The most distinctive feature of this site was a lone aspartate on a target helix, an acidic side chain with two arginines nearby and a tyrosine and a glutamate on the adjoining strand. Any binder here had to deal with both charges at once. The target was a helix-turn-helix transcriptional regulator from Actinomycetota, and the sequence shown may be a single domain of it.

Target sequence: MNTRVVYEVRRGGDMGAAVAAARRDRGLTQAELAEQLGIDRGYLAAIETGRTNRLIEHLLRALRRLGADVTVTWPAAPSAGASRVDR

The binder was a nanobody, numbered straight along the chain shown rather than by an antibody scheme.

Starting binder sequence: QVQLVESGGGLVQAGGSLRLSCAASGFIPQDFSMGWYRQAPGKEREFVAAIGSSPRIFYYADSVKGRFTISRDNAKNTVYLQMNSLKPEDTAVYYCAVFRDPPYLDAKEPLYWGQGTQVTVSS

Co-folded model of the target and the binder:
Amino acid sequence: MNTRVVYEVRRGGDMGAAVAAARRDRGLTQAELAEQLGIDRGYLAAIETGRTNRLIEHLLRALRRLGADVTVTWPAAPSAGASRVDR
Amino acid sequence: QVQLVESGGGLVQAGGSLRLSCAASGFIPQDFSMGWYRQAPGKEREFVAAIGSSPRIFYYADSVKGRFTISRDNAKNTVYLQMNSLKPEDTAVYYCAVFRDPPYLDAKEPLYWGQGTQVTVSS
């Protein structure tokens, strides 16, 4: 049975928190994901801890005003044998 | 310890809706979540949906995604399962459970189970 994860986004920082949750679900460290993306690890860390900007905040506010819900979804990682790395 | 009490089951026609409730008494440990399993006659229990220990994270079996919505009332320590567009295949006993988060669902051993509530979907 396949399971889907749904992360509810309400604020700009929640986008980065969703990245962290999905990354951890995949057993990836910040360094590993940053390497795959071709970006600095410190930059990824800032994103994951809530770095945001006015554009993202305004977009989310507008969507919320219009009654839209914003979510990030991904298929849950296979269980058994997968390790989780919290970073 | 923790008691889980389900309600809201019943008989409904295909295409209809039901809302299940699960009230929990007692303390649920950190990093545990609440959710729902179901068991149809002659089949193993299967995961349906859960709210993660983080209130922004939700889990759904692919078979119910888009039709079922799980929600929580933290003030009442109650979890709800809104079931829409019900199909005969959804017929089962639905069990509320407390289990580990994240849910790669070796939660075949939940910490606590409810007694279950019957949902029957007729064609």
């Amino acid at each position: 049975m396949n399971t889907r994860v749904v992360y509810e986004v309400r604020r700009g920082g929640d986008m980065g928190a969703a990245v962290a949750a999905a990354r951890r679900d995949r057993g990836l460290t910040q360094a590993e994901l940053a390497e795959q993306l071709g970006i600095d690890r410190g930059y990824l860390a800032a994103i994951e801890t809530g770095r945001t900007n006015r554009l993202i905040e305004h977009l989310l506010r507008a969507l919320r005003r219009l009654g839209a819900d914003v979510t990030v979804t991904w298929p849950a990682a296979p269980s058994a044998g997968a390790s989780r790395v919290d970073r | 310890q923790v008691q889980l009490v389900e309600s809201g089951g019943g008989l409904v026609q295909a295409g209809g809706s039901l809302r299940l409730s699960c009230a929990a008494s007692g303390f649920i440990p950190q990093d545990f979540s609440m959710g729902w399993y179901r068991q149809a006659p002659g089949k193993e229990r299967e995961f349906v949906a859960a709210i993660g220990s983080s209130p922004r994270i939700f889990y759904y079996a692919d078979s119910v995604k888009g039709r079922f919505t799980i929600s929580r009332d933290n003030a009442k320590n109650t979890v709800y399962l809104q079931m829409n567009s019900l199909k005969p295949e959804d017929t089962a006993v639905y069990y509320c459970a407390v289990f580990r988060d994240p849910p790669y669902l070796d939660a075949k051993e939940p910490l606590y189970w409810g007694q279950g509530t019957q949902v029957t979907v007729s064609s």

Nothing described here was made or tested in a laboratory; structures and binding effects alike were computed.

In the target, the aspartate was Asp14, the arginines Arg10 and Arg11, and the strand residues Tyr7 and Glu8. The binder's CDR2 and the framework after it ran along that strand, with backbone hydrogen bonds from binder residues 56, 58, 60 and 62 to target residues Glu8, Val6, Arg4 and Asn2. Binder Arg56 lay over Tyr7 and Arg10 and formed a salt bridge with Asp14, though its charge also sat close to Arg10 and Arg11. Ile57 rested on Tyr7, Phe58 on Glu8 and Tyr59 on Val5. From CDR3, Tyr104 reached Ser79.

The first mutant carried serine in place of Arg56, leucine in place of Ile57, threonine in place of Tyr59 and tyrosine in place of Leu105. Its computed binding outlook was likely negative, plainly below the running best, which stood. The old Arg56, Ile57 and Tyr59 all touched the target strand, while Leu105 had no steady contact. The new contacts could not be read with confidence. Serine and threonine are much smaller than the residues they replaced, so lost contact surface may have contributed.

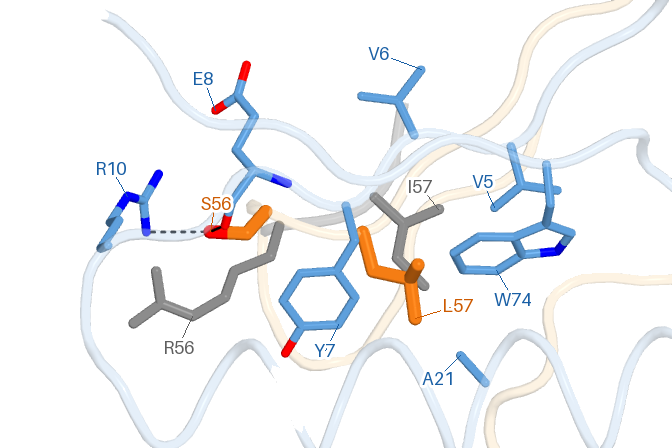
Binder swaps R56S and I57L near target residues Tyr7, Glu8 and Arg10, with the old side chains in gray, the new ones in orange and the target's residues in blue. Throughout, dashed lines are the polar contacts of just the one model drawn; only those that persist from model to model count as bonds in the text.

Asparagine in place of Arg56 and glutamine in place of Tyr59, compared with the running best, were predicted to reduce affinity for the target by a large margin. The running best stayed as it was. Both positions are in CDR2, where Arg56 had bridged to Asp14 and Tyr59 had covered Val5. The model gave no dependable placement for the replacements. Asparagine is shorter than arginine and glutamine lacks tyrosine's ring, so both probably offered less surface to the strand.

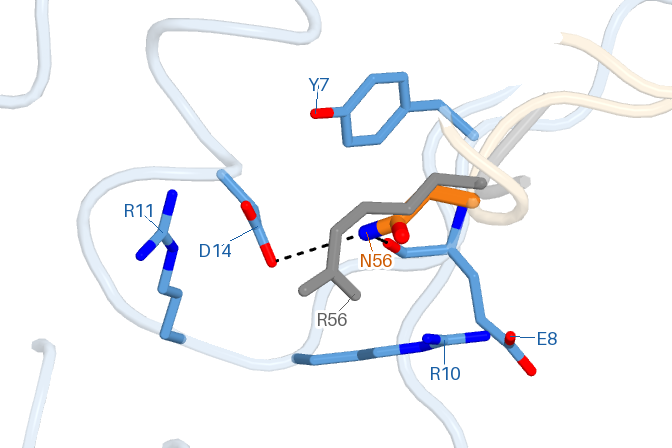
The R56N swap beside target residues Tyr7, Glu8, Arg10, Arg11 and Asp14.

The thing to know about tryptophan in place of Arg56 with phenylalanine in place of Tyr104 is that the pair was predicted to weaken the interaction with the target, and strongly. It was not carried forward. Arg56 had spanned Tyr7, Arg10 and Asp14, and Tyr104 had rested on Ser79. Tryptophan is bulky and uncharged, so it may have fitted poorly among these charged neighbors, but the mutant's own contacts were too uncertain to show it.

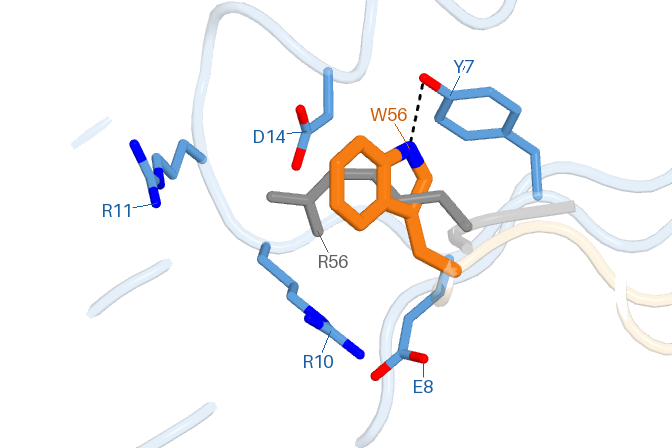
The R56W swap beside target residues Tyr7, Glu8, Arg10, Arg11 and Asp14.

The next mutant had leucine in place of Ile57, threonine in place of Phe58, lysine in place of Arg100 and valine in place of Tyr104. Its predicted binding outlook was likely negative, far below the running best, which was kept. Ile57 had covered Tyr7, Phe58 had lain on Glu8 and Tyr104 had met Ser79; Arg100, in CDR3, had no steady contact to lose. No trustworthy pose emerged. Threonine and valine are smaller than the aromatics they replaced, a possible source of the drop, though the four swaps were never separated here.

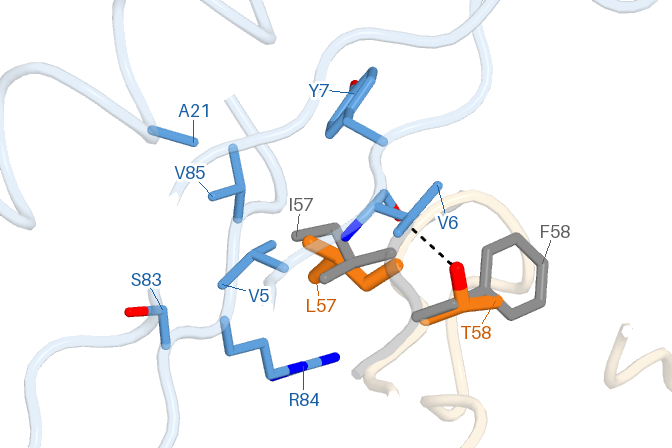
The I57L and F58T swaps near target residues Val6, Tyr7 and Val85.

Valine in place of Arg56, tryptophan in place of Ile57, glutamate in place of Pro102 and leucine in place of Tyr104, compared with the running best, were predicted to reduce affinity for the target greatly. The running best was unchanged. Pro102 had only grazed target Arg84, so the established contacts at stake were those of Arg56, Ile57 and Tyr104. The new interface was not resolved well enough to say which swap did the harm.

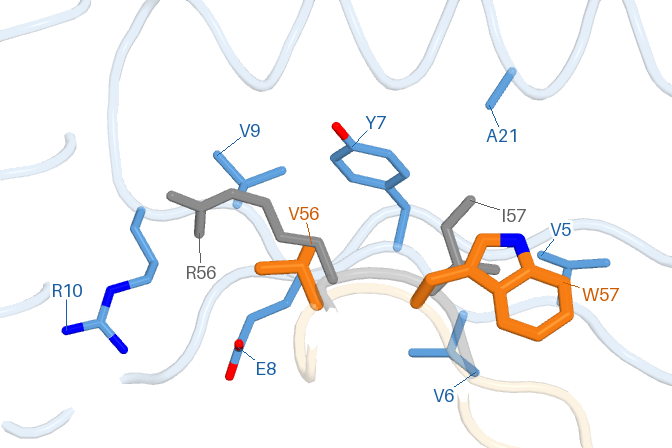
The R56V and I57W swaps near target residues Tyr7, Glu8 and Arg10, with the variant laid onto the earlier design's pose.

The thing to know about threonine in place of Ile57, tyrosine in place of Phe58, phenylalanine in place of Tyr59 and tryptophan in place of Tyr104 is that together they were predicted to weaken the interaction with the target by a wide margin. The set was dropped. Three of the swaps kept an aromatic ring; the exception was threonine, whose smaller, more polar side chain probably suited Tyr7 less well than isoleucine. With no reliable view of the new contacts, that remained a guess.

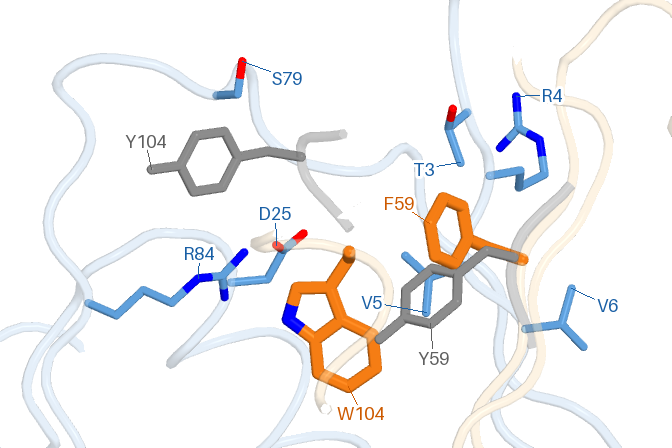
The Y59F and Y104W swaps near target residues Val5, Asp25 and Ser79, with the variant laid onto the earlier design's pose.

Asparagine in place of Ile57 and phenylalanine in place of Tyr59 came next, and the predicted binding outlook was likely negative, again by a large step. The running best stood. In CDR2, Ile57 had pressed on Tyr7 and Tyr59 on Val5. The computed pose was too doubtful to compare contacts. Asparagine's polar side chain was probably a poorer partner for Tyr7 than a greasy one, but the loss of Tyr59's hydroxyl could not be ruled out.

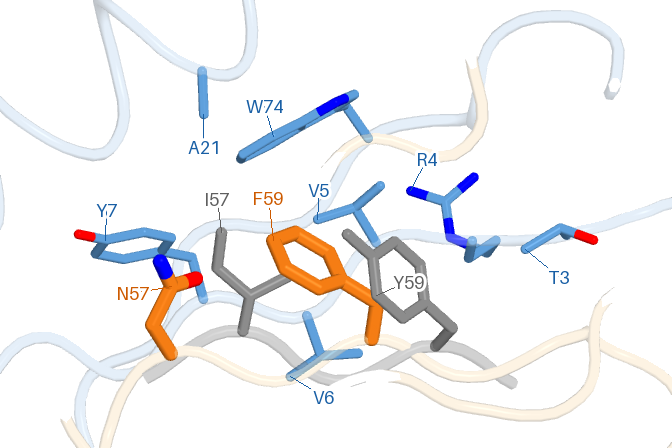
The I57N and Y59F swaps near target residues Val5, Val6 and Tyr7.

Leucine in place of Ile57 and arginine in place of Ala107, compared with the running best, were predicted to enhance affinity for the target, a plain gain. This mutant became the running best. Leu57 covered Tyr7 just as Ile57 had, and Arg107, in CDR3, made no steady contact. The visible change was elsewhere: Tyr104 gained a hydrogen bond to Asp25. Neither swap touched that contact directly, so the gain was not clearly explained, and it belonged to the pair.

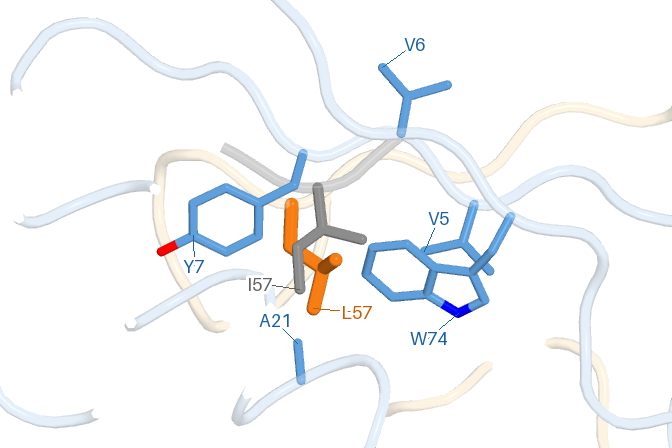
The I57L swap near target residues Val5, Val6 and Tyr7.

The thing to know about phenylalanine in place of Pro29 with leucine in place of Arg56 is that the pair was predicted to weaken the interaction with the target severely. It was set aside. Pro29, in CDR1, had no steady contact, whereas Arg56 lay across Tyr7, Glu8, Arg10 and Asp14. Leucine could not keep the salt bridge to Asp14, but the pose was unclear and Phe29 had changed too, so the cause stayed open.

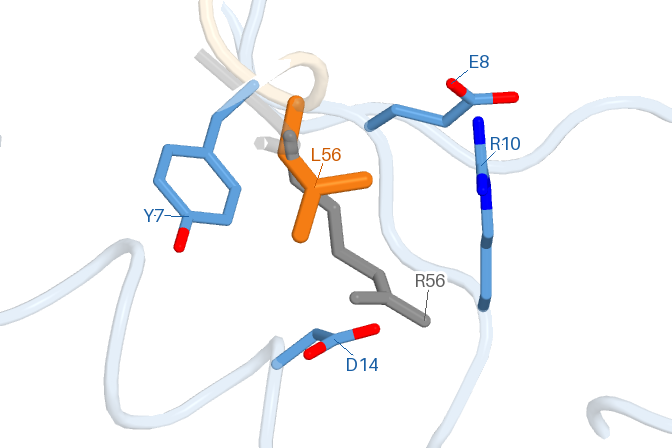
The R56L swap beside target residues Tyr7, Glu8, Arg10 and Asp14.

Another mutant combined histidine in place of Arg56, valine in place of Leu57, methionine in place of Phe58 and valine in place of Tyr104. Its computed binding outlook was likely negative, far under the running best, which remained. Tyr104 had been bonded to Asp25 and resting on Ala76, and valine has no polar group to replace that hydrogen bond. This may have cost something, but three CDR2 contact residues changed as well and none of the new contacts was dependable.

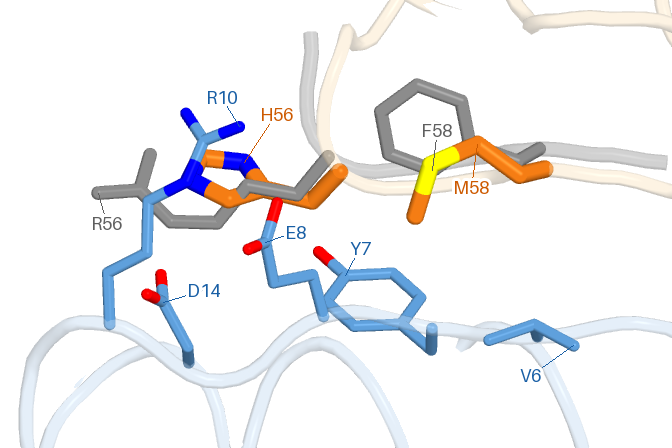
The R56H and F58M swaps near target residues Val6, Tyr7, Glu8 and Asp14.

Lysine in place of Phe58, valine in place of Tyr104, aspartate in place of Leu105 and asparagine in place of Asp106, compared with the running best, were predicted to reduce affinity for the target, a plain loss. The running best held. Here the contacts could be read. Lys58 kept the backbone hydrogen bond to Val6 and added a salt bridge with Glu8, as opposite charges would allow. Val104 only brushed the residues Tyr104 had held, losing the bond to Asp25, which probably offset part of the gain.

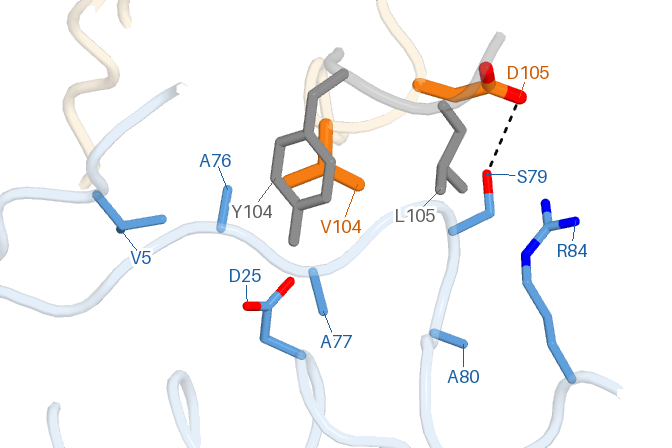
The Y104V and L105D swaps near target residues Asp25, Ala76, Ser79 and Arg84.

The thing to know about tyrosine in place of Ser54, lysine in place of Arg56, serine in place of Phe58 and isoleucine in place of Tyr104 is that the set was predicted to weaken the interaction with the target by a large amount. It went no further. Ser54 had merely skimmed Tyr7. Lys56 kept a positive charge, so charge alone did not preserve the predicted binding. Serine offered far less surface than phenylalanine over Glu8, a possible factor, but the new pose was not reliable.

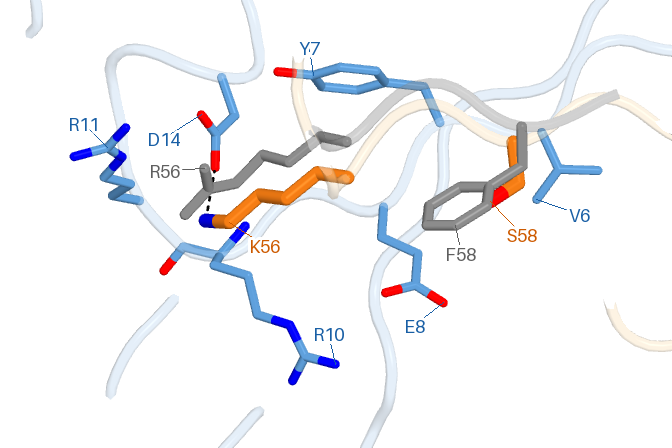
The R56K and F58S swaps near target residues Val6, Tyr7, Glu8 and Asp14.

With tyrosine in place of Phe58 and tryptophan in place of Tyr59, the predicted binding outlook was likely negative, a plain drop rather than a large one. The running best was retained. Phe58 had rested on Glu8 and Tyr59 on Val5. Both replacements were aromatic but larger, so crowding along the strand was possible; the uncertain pose could not confirm it.

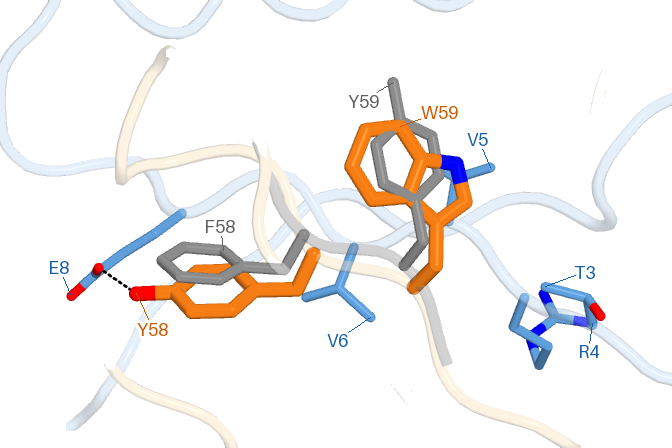
The F58Y and Y59W swaps near target residues Val5, Val6 and Glu8.

Isoleucine in place of Arg56 and phenylalanine in place of Leu105, compared with the running best, were predicted to reduce affinity for the target sharply. The running best stayed. Isoleucine gave up the charge that had paired with Asp14, while Leu105 had no steady contact beforehand. Without a firm pose, the contacts did not explain the size of the fall.

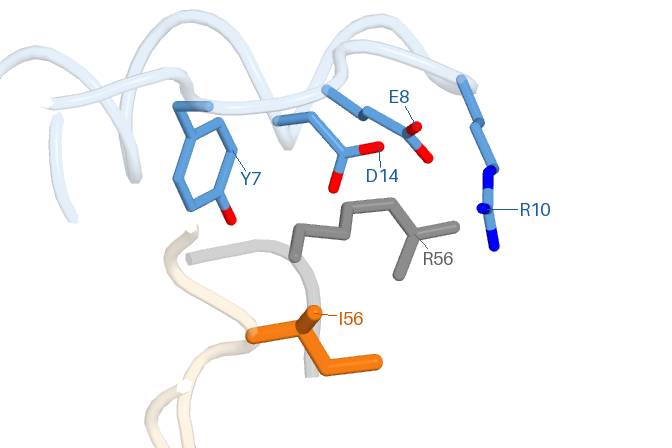
The R56I swap beside target residues Tyr7, Glu8, Arg10 and Asp14.

The thing to know about histidine in place of Phe58 with glutamate in place of Asp106 is that the pair was predicted to weaken the interaction with the target, by a plain margin. It was not adopted. His58 kept both the backbone hydrogen bond to Val6 and the contact with Glu8, and Glu106 just reached Ser79. A salt bridge between binder Asp62 and target Arg4 disappeared, but neither swap was at that position, and the contacts gave no clear reason for the loss.

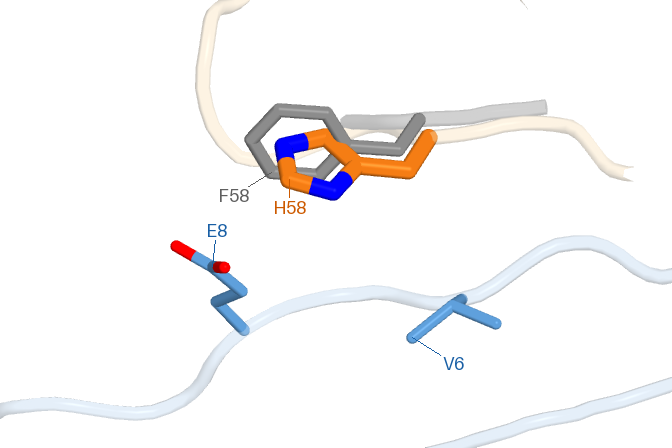
The F58H swap beside target residues Val6 and Glu8.

Leucine in place of Arg56, lysine in place of Phe58, valine in place of Tyr104 and asparagine in place of Asp106 made up the following mutant, whose predicted binding outlook was likely neutral. The running best was not replaced. The pose shifted. Leu56 still covered Tyr7, Glu8 and Arg10 and kept its backbone hydrogen bond to Glu8, though the salt bridge to Asp14 was gone. Lys58 formed one with Glu8 instead, so one charge pair may have made up for the other.

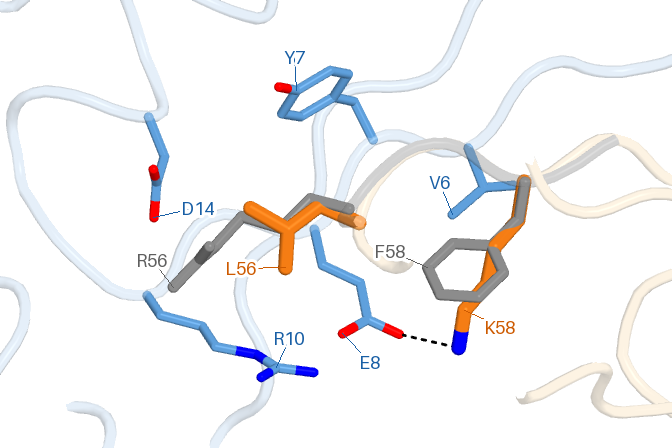
The R56L and F58K swaps near target residues Tyr7, Glu8, Arg10 and Asp14.

Aspartate in place of Leu105 and asparagine in place of Asp106, compared with the running best, were predicted to preserve affinity for the target. The running best stayed in place. Neither CDR3 position had held a steady contact, and the new side chains just grazed Ser79. With little gained or lost at the surface, a flat result was unsurprising.

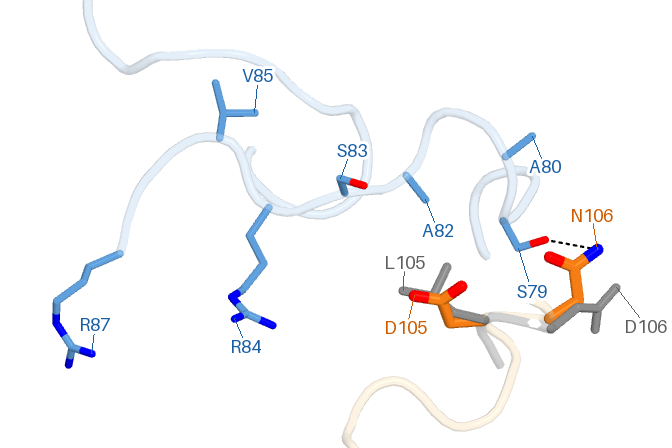
The L105D and D106N swaps near target residues Ser79, Arg84 and Val85.

The thing to know about asparagine in place of Ser54, leucine in place of Arg56, lysine in place of Phe58 and tyrosine in place of Pro103 is that together they were predicted to strengthen the interaction with the target by a large margin. This mutant became the running best. Asn54 formed a hydrogen bond to Tyr7, Leu56 kept its neighbors without the salt bridge to Asp14, and Lys58 paired with Glu8. Tyr103 lay on Arg24. The pose shifted, bringing Tyr59 onto Thr3 and Ala76 and Leu105 onto Arg24, while Tyr104 lost Asp25 and Ala76. The new polar and charged pairings probably helped, but the credit belonged to the set.

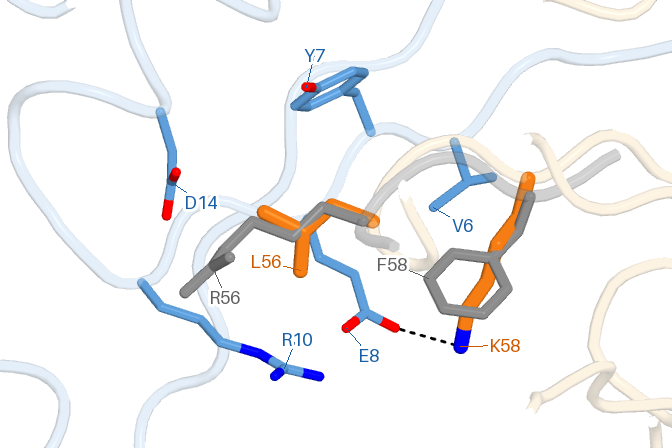
The R56L and F58K swaps near target residues Val6, Tyr7, Glu8, Arg10 and Asp14.

A further mutant placed proline at Leu56, isoleucine at Tyr59, glycine at Leu105 and asparagine at Arg107. Its computed binding outlook was likely negative, far below the running best, which stood. Leu105 had been resting on Arg24 and Val85, and Arg107's side chain had bonded to the backbone of Ala77. Glycine has no side chain to cover Arg24, a likely part of the loss, but all four positions had been in contact and the new pose was unreliable.

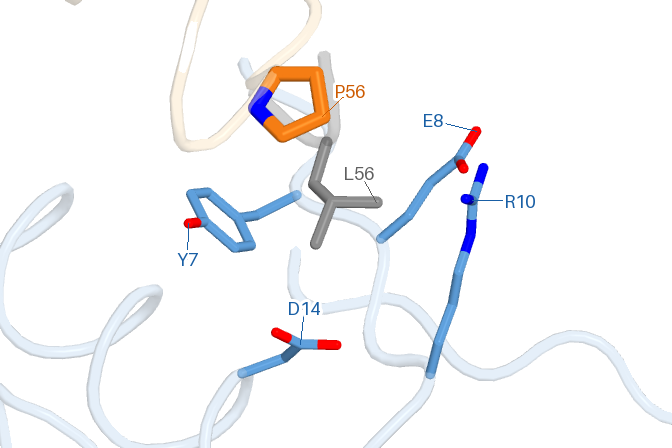
The L56P swap beside target residues Tyr7, Glu8, Arg10 and Asp14, with the variant laid onto the earlier design's pose.

The overall best was therefore the mutant with Asn54, Leu56, Lys58 and Tyr103, built on the earlier Leu57 and Arg107. It was predicted to bind far better than the start, with moderate confidence in its interface.

Final binder sequence: QVQLVESGGGLVQAGGSLRLSCAASGFIPQDFSMGWYRQAPGKEREFVAAIGSNPLLKYYADSVKGRFTISRDNAKNTVYLQMNSLKPEDTAVYYCAVFRDPYYLDRKEPLYWGQGTQVTVSS

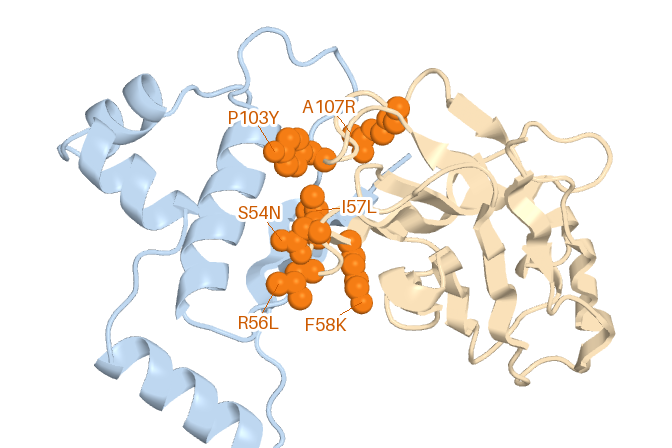
The whole final complex, with the target in pale blue, the binder in pale orange and the side chains that differ from the start as orange spheres.

What this target wanted, as far as the predictions go, was a binder strand lying along its own strand from Asn2 to Glu8, with CDR3 reaching toward Arg24 and the loop at Ala77 and Ser79. The framework residues Phe47, Tyr60, Asp62 and Lys65 supported that arrangement and were never varied.

At position 56, the predictions favored leucine, but only alongside Lys58; leucine paired with Phe29 fared badly. Arginine also served in the earlier designs, so the salt bridge to Asp14 looked useful but replaceable. Every other residue tried there came in a losing set. Position 57 favored a greasy side chain over Tyr7, with leucine in the best design, while threonine, asparagine, valine and tryptophan all appeared in losing sets. Position 58 favored lysine facing Glu8, although one mutant with it still lost ground. Position 54 favored asparagine, which could bond to Tyr7.

Tyr59 is best left alone: every mutant that changed it was predicted to be worse, though never with that swap by itself. In CDR3, the best design used Tyr103 and Leu105 against Arg24, and Arg107 near Ala77 and Ser79. Leu105 mattered less before the pose shifted, when aspartate there was neutral. Tyr104 remains unsettled, since most swaps there sat in losing sets, yet the best design kept the tyrosine without its earlier contacts. The predictions advise against trimming several contact residues at once, and against judging any one swap here apart from its partners.